The target is a bacterial thymidine kinase: MGRIELIIGCMYSGKTTEFMRQIMMYKTLSKKIIILTHSNDNRYSQSGNISTHNREMMDAVATTSLNDIVAKTEYKEAQVVFIEEAQFFPDLFDFTIMAANQDNKIVVVCGLDGDFQLNPFEQVLRLVTHSESVKKLNALCKKCGDGTPACFSKRIVTSQERELVGSDGVYEALCRKHYYS

The starting binder is a 68-residue minibinder: MSTFEILNGIMEIVRENPDASPEEVYELFKEYYRRESGESDEEVDEFAEEMKEVVLEFIEDYRRRRRQ

A model of the two together, with the target as the first chain:
């Protein structure tokens, strides 16, 4: 049987750095790795299940659905499955459970635990009770400036768009006090 | 930028600069990230500093594997 390792936190919390650190660790252990990232095909005319192969390092696949990956040789051969931007996959929970329990994969899941209104990303949070480890990372509150942890992403523009490109000038990480001010 | 895009960018920089030191490749990566992310110089500097150790480790590992 495999296992599930979960990396969650707000924007600017260092999730990407920790995710890469885990990739480097499993590469040092000579594990075969696949990295699954969400395809945002509506912006760039990318095909939804484009696979990019790098034999020297790892296999990487951009997809709209995790279940589309199960038939791929790169998945079948992988010992460790890395999932980034996990909050965007509606099949995250079912896929991750199957990969760990039936396919004996080590699954490393990285994503946001809540949106900018602090509503939970349910697929991500369901994994908490099924994970051998959960690492919740915090940013540092910009308004405190003294090392106070920040786990709340506040939208600092008045746009009503649900997703905005770029994080600086759109969102900032704040502590509880400054988020509710 | 996805982790996949970050790692591919580093690998391409290494391939294009076979004689550059890991520190030189890191500075080229920082410039690449600035162009591709579209983020402010402040955010790029913060992110790059946060990632510096793991990026240097990846560069050294990738070069080692290519030599074999």
């Amino acid at each position: 049987m495999g296992r599930i390792e979960l990396i969650i936190g707000c924007m600017y919390s260092g999730k990407t750095t920790e995710f890469m650190r885990q990739i480097m660790m499993y590469k040092t252990l000579s594990k075969k790795i696949i990295i699954l990232t969400h395809s945002n095909d509506n912006r760039y005319s990318q095909s939804g299940n484009i696979s990019t192969h790098n034999r020297e390092m790892m296999d990487a696949v951009a997809t709209t659905s995790l279940n589309d990956i199960v038939a791929k040789t790169e998945y079948k051969e992988a010992q460790v499955v890395f999932i980034e931007e996990a909050q965007f996959f509606p099949d995250l929970f079912d896929f991750t459970i199957m990969a760990a329990n039936q396919d004996n994969k080590i699954v490393v899941v990285c994503g946001l635990d809540g949106d900018f209104q602090l509503n939970p990303f349910e697929q991500v949070l369901r994994l908490v009770t099924h994970s051998e480890s959960v690492k919740k990372l915090n940013a540092l509150c910009k308004k405190c400036g003294d090392g106070t942890p920040a786990c709340f992403s506040k939208r600092i523009v008045t746009s009503q768009e649900r997703e905005l490109v770029g994080s600086d000038g759109v969102y900032e990480a704040l502590c509880r006090k400054h988020y509710y001010s | 930028m996805s982790t996949f895009e970050i790692l591919n960018g580093i690998m391409e920089i290494v391939r294009e600069n076979p004689d550059a030191s890991p520190e030189e490749v890191y500075e080229l990566f920082k410039e690449y990230y600035r162009r591709e992310s579209g983020e402010s110089d402040e955010e790029v500097d913060e992110f790059a500093e946060e990632m510096k150790e793991v990026v240097l480790e990846f560069i050294e590992d990738y070069r080692r594997r290519r030599r074999q």

The site centers on a target helix bearing the nonpolar side chains F19, M20 and M24. The binder's first helix lies against target F19, M20, M58 and A60 and hydrogen bonds to target E84. Its third helix runs from target Y12 and K142, past T17 and M24, to K27 and E56. All structures and binding effects here are computed predictions, with no experimental measurements behind them. Each mutant is made from, and compared with, the best design so far, called the parent sequence.

The first mutant combines L7->D and M51->Q and is predicted to be strongly deleterious. In the parent sequence, binder L7 rests on target M20 and M58, and binder M51 on target T17 and M20. The mutant cannot be placed reliably, so its contacts are unknown. Burying a charged aspartate among methionines is a likely cost, though the two swaps are not separated.

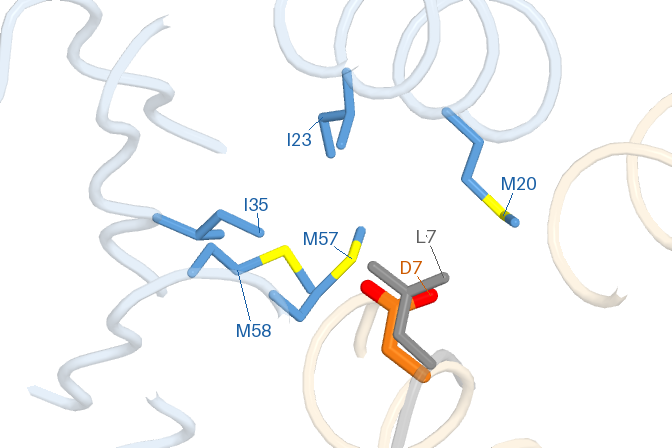
L7->D is overlaid on the earlier pose, with the old side chain gray, the new one orange, and target residues including M20 and M58 blue. These views use one predicted model apiece and draw its polar contacts as dashes; the text goes by what most predictions agree on, which may be fewer bonds.

The swap D61->E is predicted to be beneficial. Binder D61 touches target M24, whereas glutamate, one methylene longer, also reaches target M57. Neighboring binder Y62 gains contact with that methionine too. The extra reach probably improves packing without altering charge, and E61 enters the parent sequence.

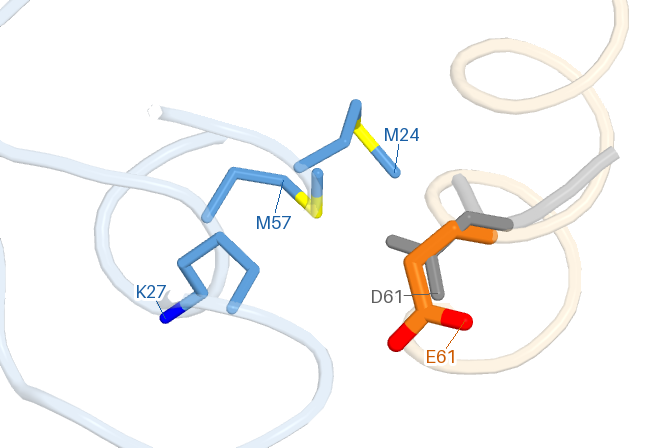
D61->E is shown beside target M24, K27 and M57.

Together, N8->A and R65->K are predicted to be very harmful. Binder position 8 only grazes target N54 either way. Binder R65 hydrogen bonds to the backbone of target K27 and lies against target M57, but lysine loses both contacts while keeping a positive charge near K27. It seems to retain the repulsion without the compensation.

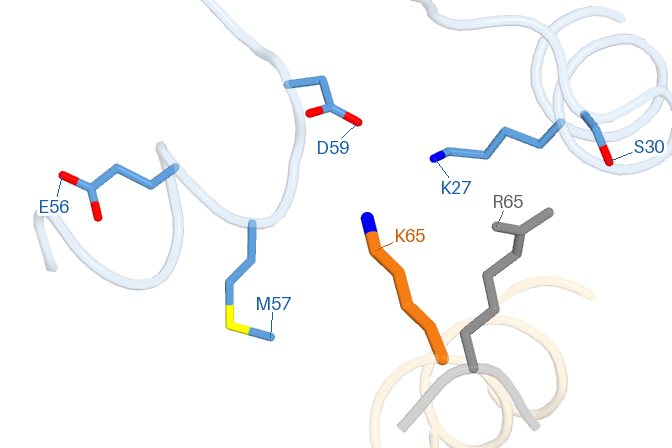
R65->K appears with target K27, E56 and M57.

On its own, N8->A is predicted to be deleterious. A faint contact with target N54 gives way to one with target M58, which explains little. The binder shifts, however, and its F58 and E61 leave target M57. The setback is smaller than in the double mutant, suggesting that the lysine adds harm there.

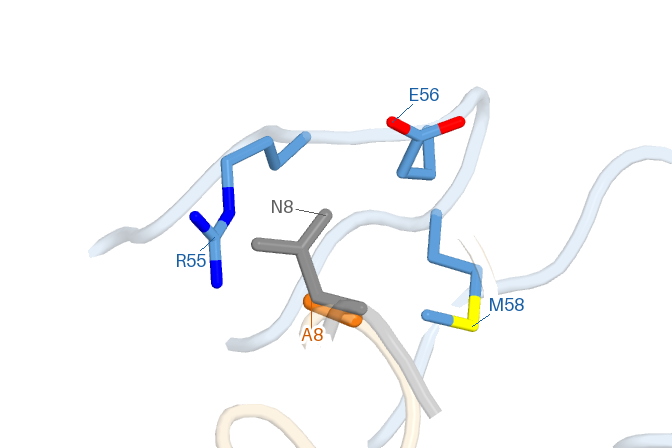
N8->A is drawn near target R55, E56 and M58, with the old binder overlaid on the new pose.

For E57->Q, the predicted effect is neutral. Both side chains lie against target M24, so this contact seems not to need the charge. Binder I6 loses touch with target M20, and the parent sequence keeps E57.

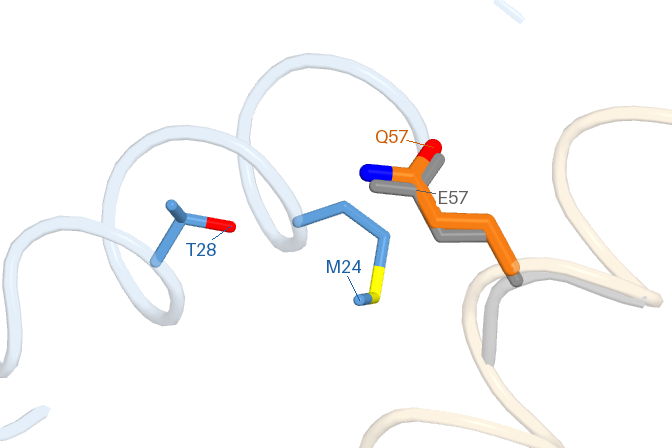
E57->Q is shown with target M24 and T28.

The pair F4->V and E43->Q is predicted to be helpful. Binder F4 rests on target A60, while the smaller, branched valine also meets target I35 and T37 and keeps the backbone hydrogen bond to target E84. Binder position 43 trades the salt bridge it now makes with target K142 for contact with target Y12. Valine may fit the target's strands more snugly, but neither swap can take sole credit. Both are carried forward.

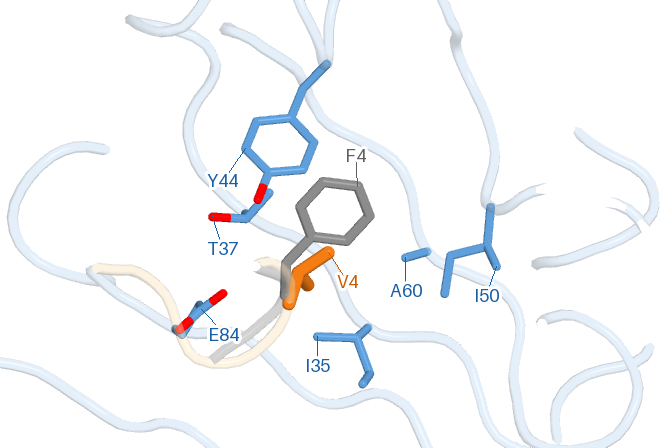
F4->V appears among target I35, T37, A60 and E84.

A mutant with E46->R and F58->Y is predicted to be harmful. Binder E46 brushes target K142, whereas arginine, perhaps repelled by the lysine, finds no lasting partner. At binder position 58, the more polar tyrosine keeps target M24 but exchanges target M57 for T28. The binder moves, and its T3 and V4 lose their backbone hydrogen bonds to target E84.

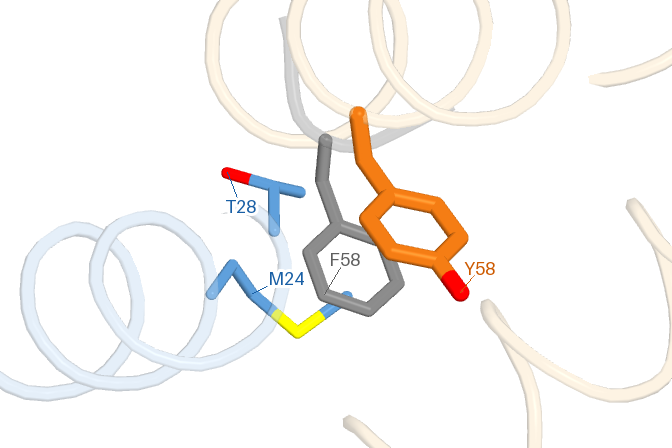
F58->Y is drawn by target M24 and T28, with the old binder overlaid on the new pose.

Combining E50->H with F58->H is predicted to be severely deleterious. Binder E50 hydrogen bonds to target T17, which histidine hardly reaches. Binder H58, smaller and more polar than phenylalanine, holds target M24 but loses target M57. The pose shifts and the backbone bonds to target E84 break, plausibly because the third helix is loosened at two points.

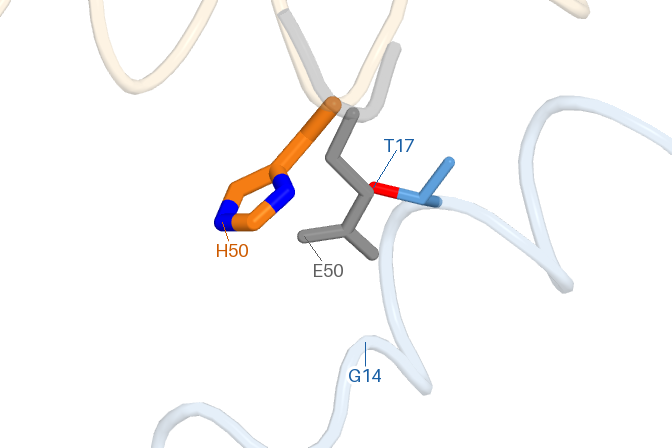
E50->H is shown next to target G14 and T17.

The swaps L7->V and R66->Y are predicted to be deleterious. Binder V7 adds target I23 and M24 to leucine's partners, M20 and M58. Binder Y66 hydrogen bonds to target S30, where arginine only skims target E56. These gains come in a displaced pose that gives up the backbone bonds to target E84, so new contacts need not mean a better design.

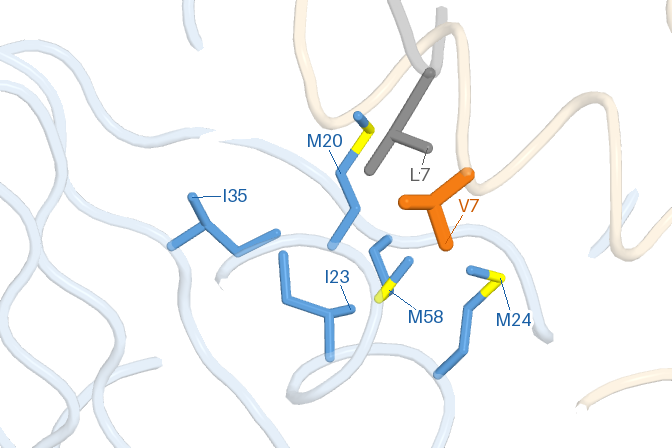
L7->V appears among target M20, I23, M24 and M58.

With I10->A and Y62->R, the mutant is predicted to be highly harmful. Binder Y62 lies against target M57, while arginine makes no persistent contact. Binder position 10 has no regular target partner before or after, although alanine might weaken the binder's own core. Again the binder slides and loses its backbone bonds to target E84.

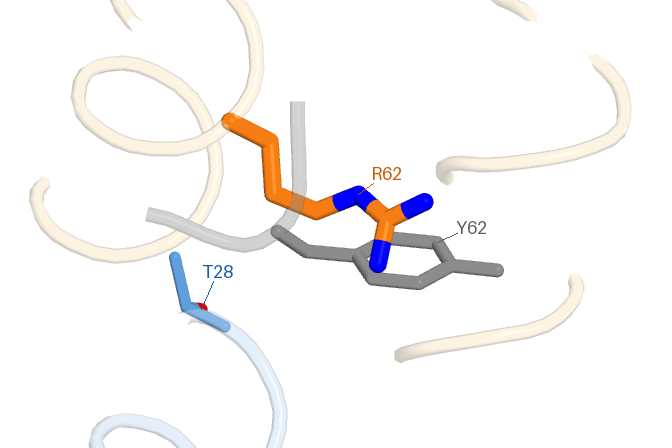
Y62->R is drawn with target T28, the old binder overlaid on the new pose.

Pairing R15->F with V54->L is predicted to be harmful. Binder position 15 replaces a hydrogen bond to target N54 with packing against target H53. Binder L54 keeps valine's contacts with target M20 and R21 and adds M24. The extra bulk or the lost polar contact may be what moves the binder, whose V4 leaves target T37 as the backbone bonds to target E84 break.

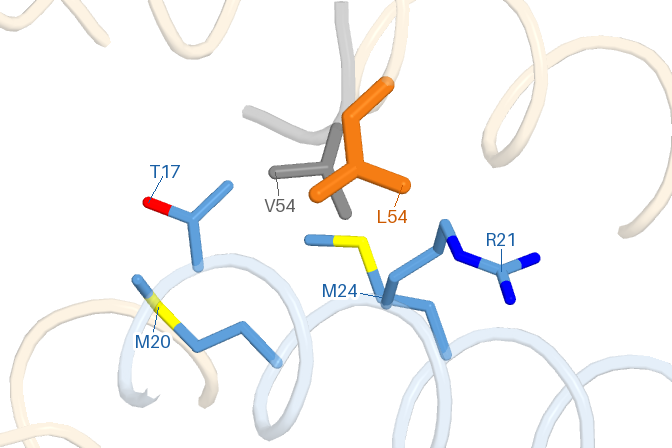
V54->L is shown against target T17, M20, R21 and M24.

The predicted effect of E39->Y with F58->M is strongly deleterious. In a binder loop, E39 hydrogen bonds to target Y12 and the backbone of target D168, despite the aspartate's like charge. Tyrosine keeps neither bond and settles on no other target residue. Methionine at binder position 58 retains target M24 but loses target M57, so either swap could contribute.

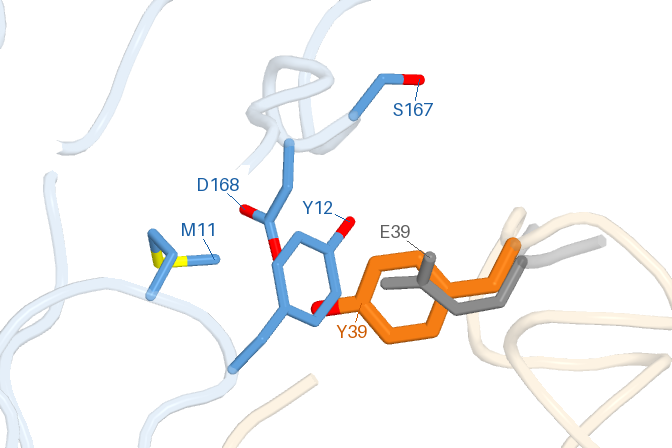
E39->Y appears near target Y12, S167 and D168.

Making T3->L and V54->A together is predicted to be very harmful. Binder L3 adds target I23 to its contacts with F19 and M20, but forfeits threonine's side-chain and backbone hydrogen bonds to target E84. Binder A54 still touches target R21 but no longer M20. The pose shifts, possibly because leucine is too large for its place and alanine too small.

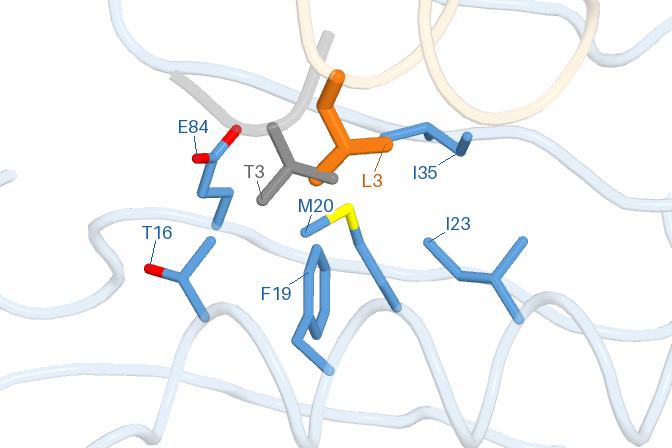
T3->L is shown among target F19, M20, I23 and E84.

The mutant carrying E39->M and Y62->Q is predicted to be deleterious. Binder M39 touches target D168 but lacks glutamate's hydrogen bonds, and binder Q62 loses the ring's contact with target M57. This fits a preference for a hydrogen bond acceptor at 39 and a broad ring at 62, although neither is tested alone.

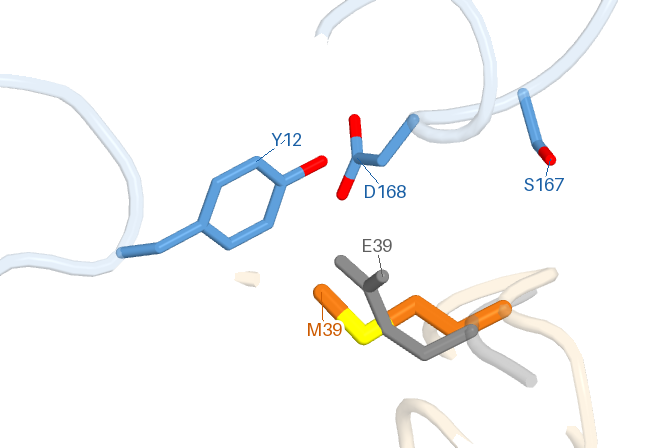
E39->M is drawn beside target Y12, S167 and D168.

Introduced together, I6->F and E57->V are predicted to be severely harmful. Binder position 6 meets target M20 with either side chain, while binder V57 loses the contact with target M24 that the longer glutamate and glutamine both make. The binder shifts and its backbone bonds to target E84 go. Crowding by the ring, valine's short reach and its poor fit to helices are all possible causes.

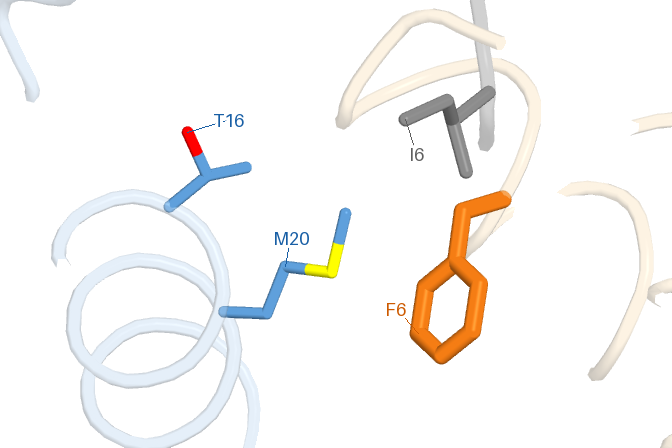
I6->F appears with target T16 and M20.

The combination of T3->V and M51->A is predicted to be beneficial. Valine has threonine's shape, with a methyl in place of the hydroxyl. Binder V3 thus loses the side-chain hydrogen bond to target E84, but packs against that residue, keeps the backbone bond and stays on target F19 and M20. Binder A51 gives up target M20 and only grazes T17, and binder R65 loses its bond to target K27. A nonpolar side chain may suit position 3, but the contacts do not clearly explain the gain. Both swaps join the parent sequence.

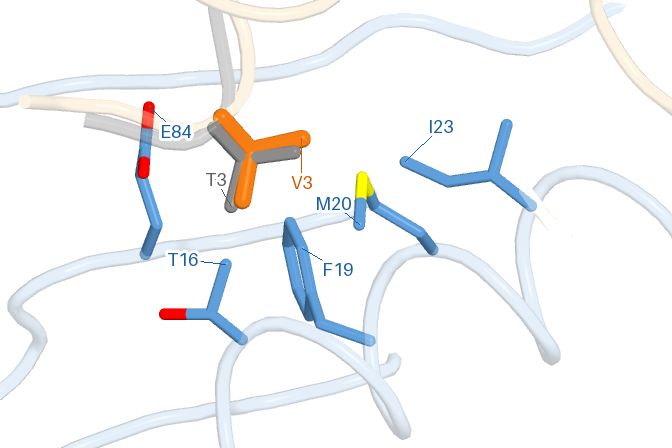
T3->V is shown with target F19, M20 and E84.

A mutant bearing L7->K and R65->V is predicted to be harmful. Binder K7 leaves target M58 for contact with target I35 and a salt bridge to target D59. Binder V65 removes the like charge near target K27 but scarcely reaches target M57, which binder F58 and E61 also lose. Better charge pairing apparently fails to repay the lost packing.

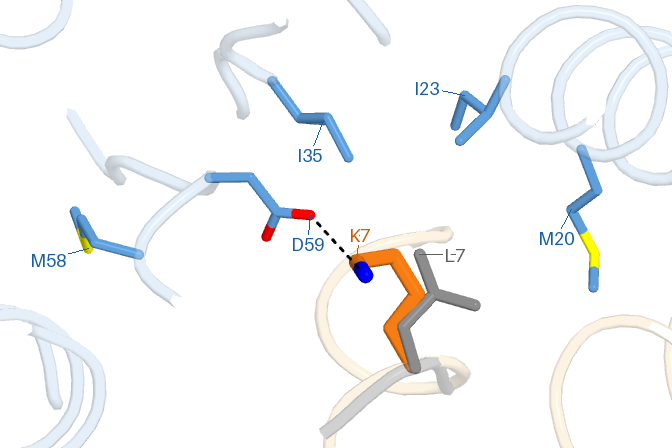
L7->K appears near target I35, M58 and D59.

The best design overall carries T3->V, F4->V, E43->Q, M51->A and D61->E. Together they are predicted to be strongly beneficial relative to the start, and the interface is modelled with confidence. Its sequence is: MSVVEILNGIMEIVRENPDASPEEVYELFKEYYRRESGESDEQVDEFAEEAKEVVLEFIEEYRRRRRQ

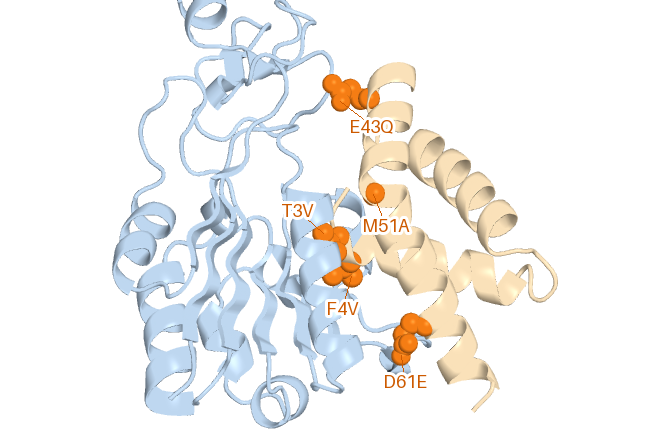
The whole final complex shows the target in pale blue and the binder in pale orange, with side chains that differ from the start as orange spheres.

Against this target, the predictions favor compact, branched side chains at binder positions 3 and 4, fitted against target F19, M20, I35, T37 and A60, with the binder backbone hydrogen bonded to target E84. They also favor covering the target's methionines: aliphatic binder I6 and V54 on target M20, binder L7 on target M58, and the aromatic F58 and Y62 with the long E57, E61 and R65 of the binder across target M24 and M57. At the polar end, they favor glutamates at binder positions 39, 46 and 50, facing target Y12, K142 and T17 respectively. Most of these preferences are inferred from paired swaps, and only the gain from E61 is isolated.

The predictions disfavor charge at binder position 7, replacing the rings at 58 and 62, and giving up the hydrogen bonds at 39 and 50. They also repeatedly disfavor swaps that pull the first helix away from target E84, even when the shifted binder gains contacts elsewhere.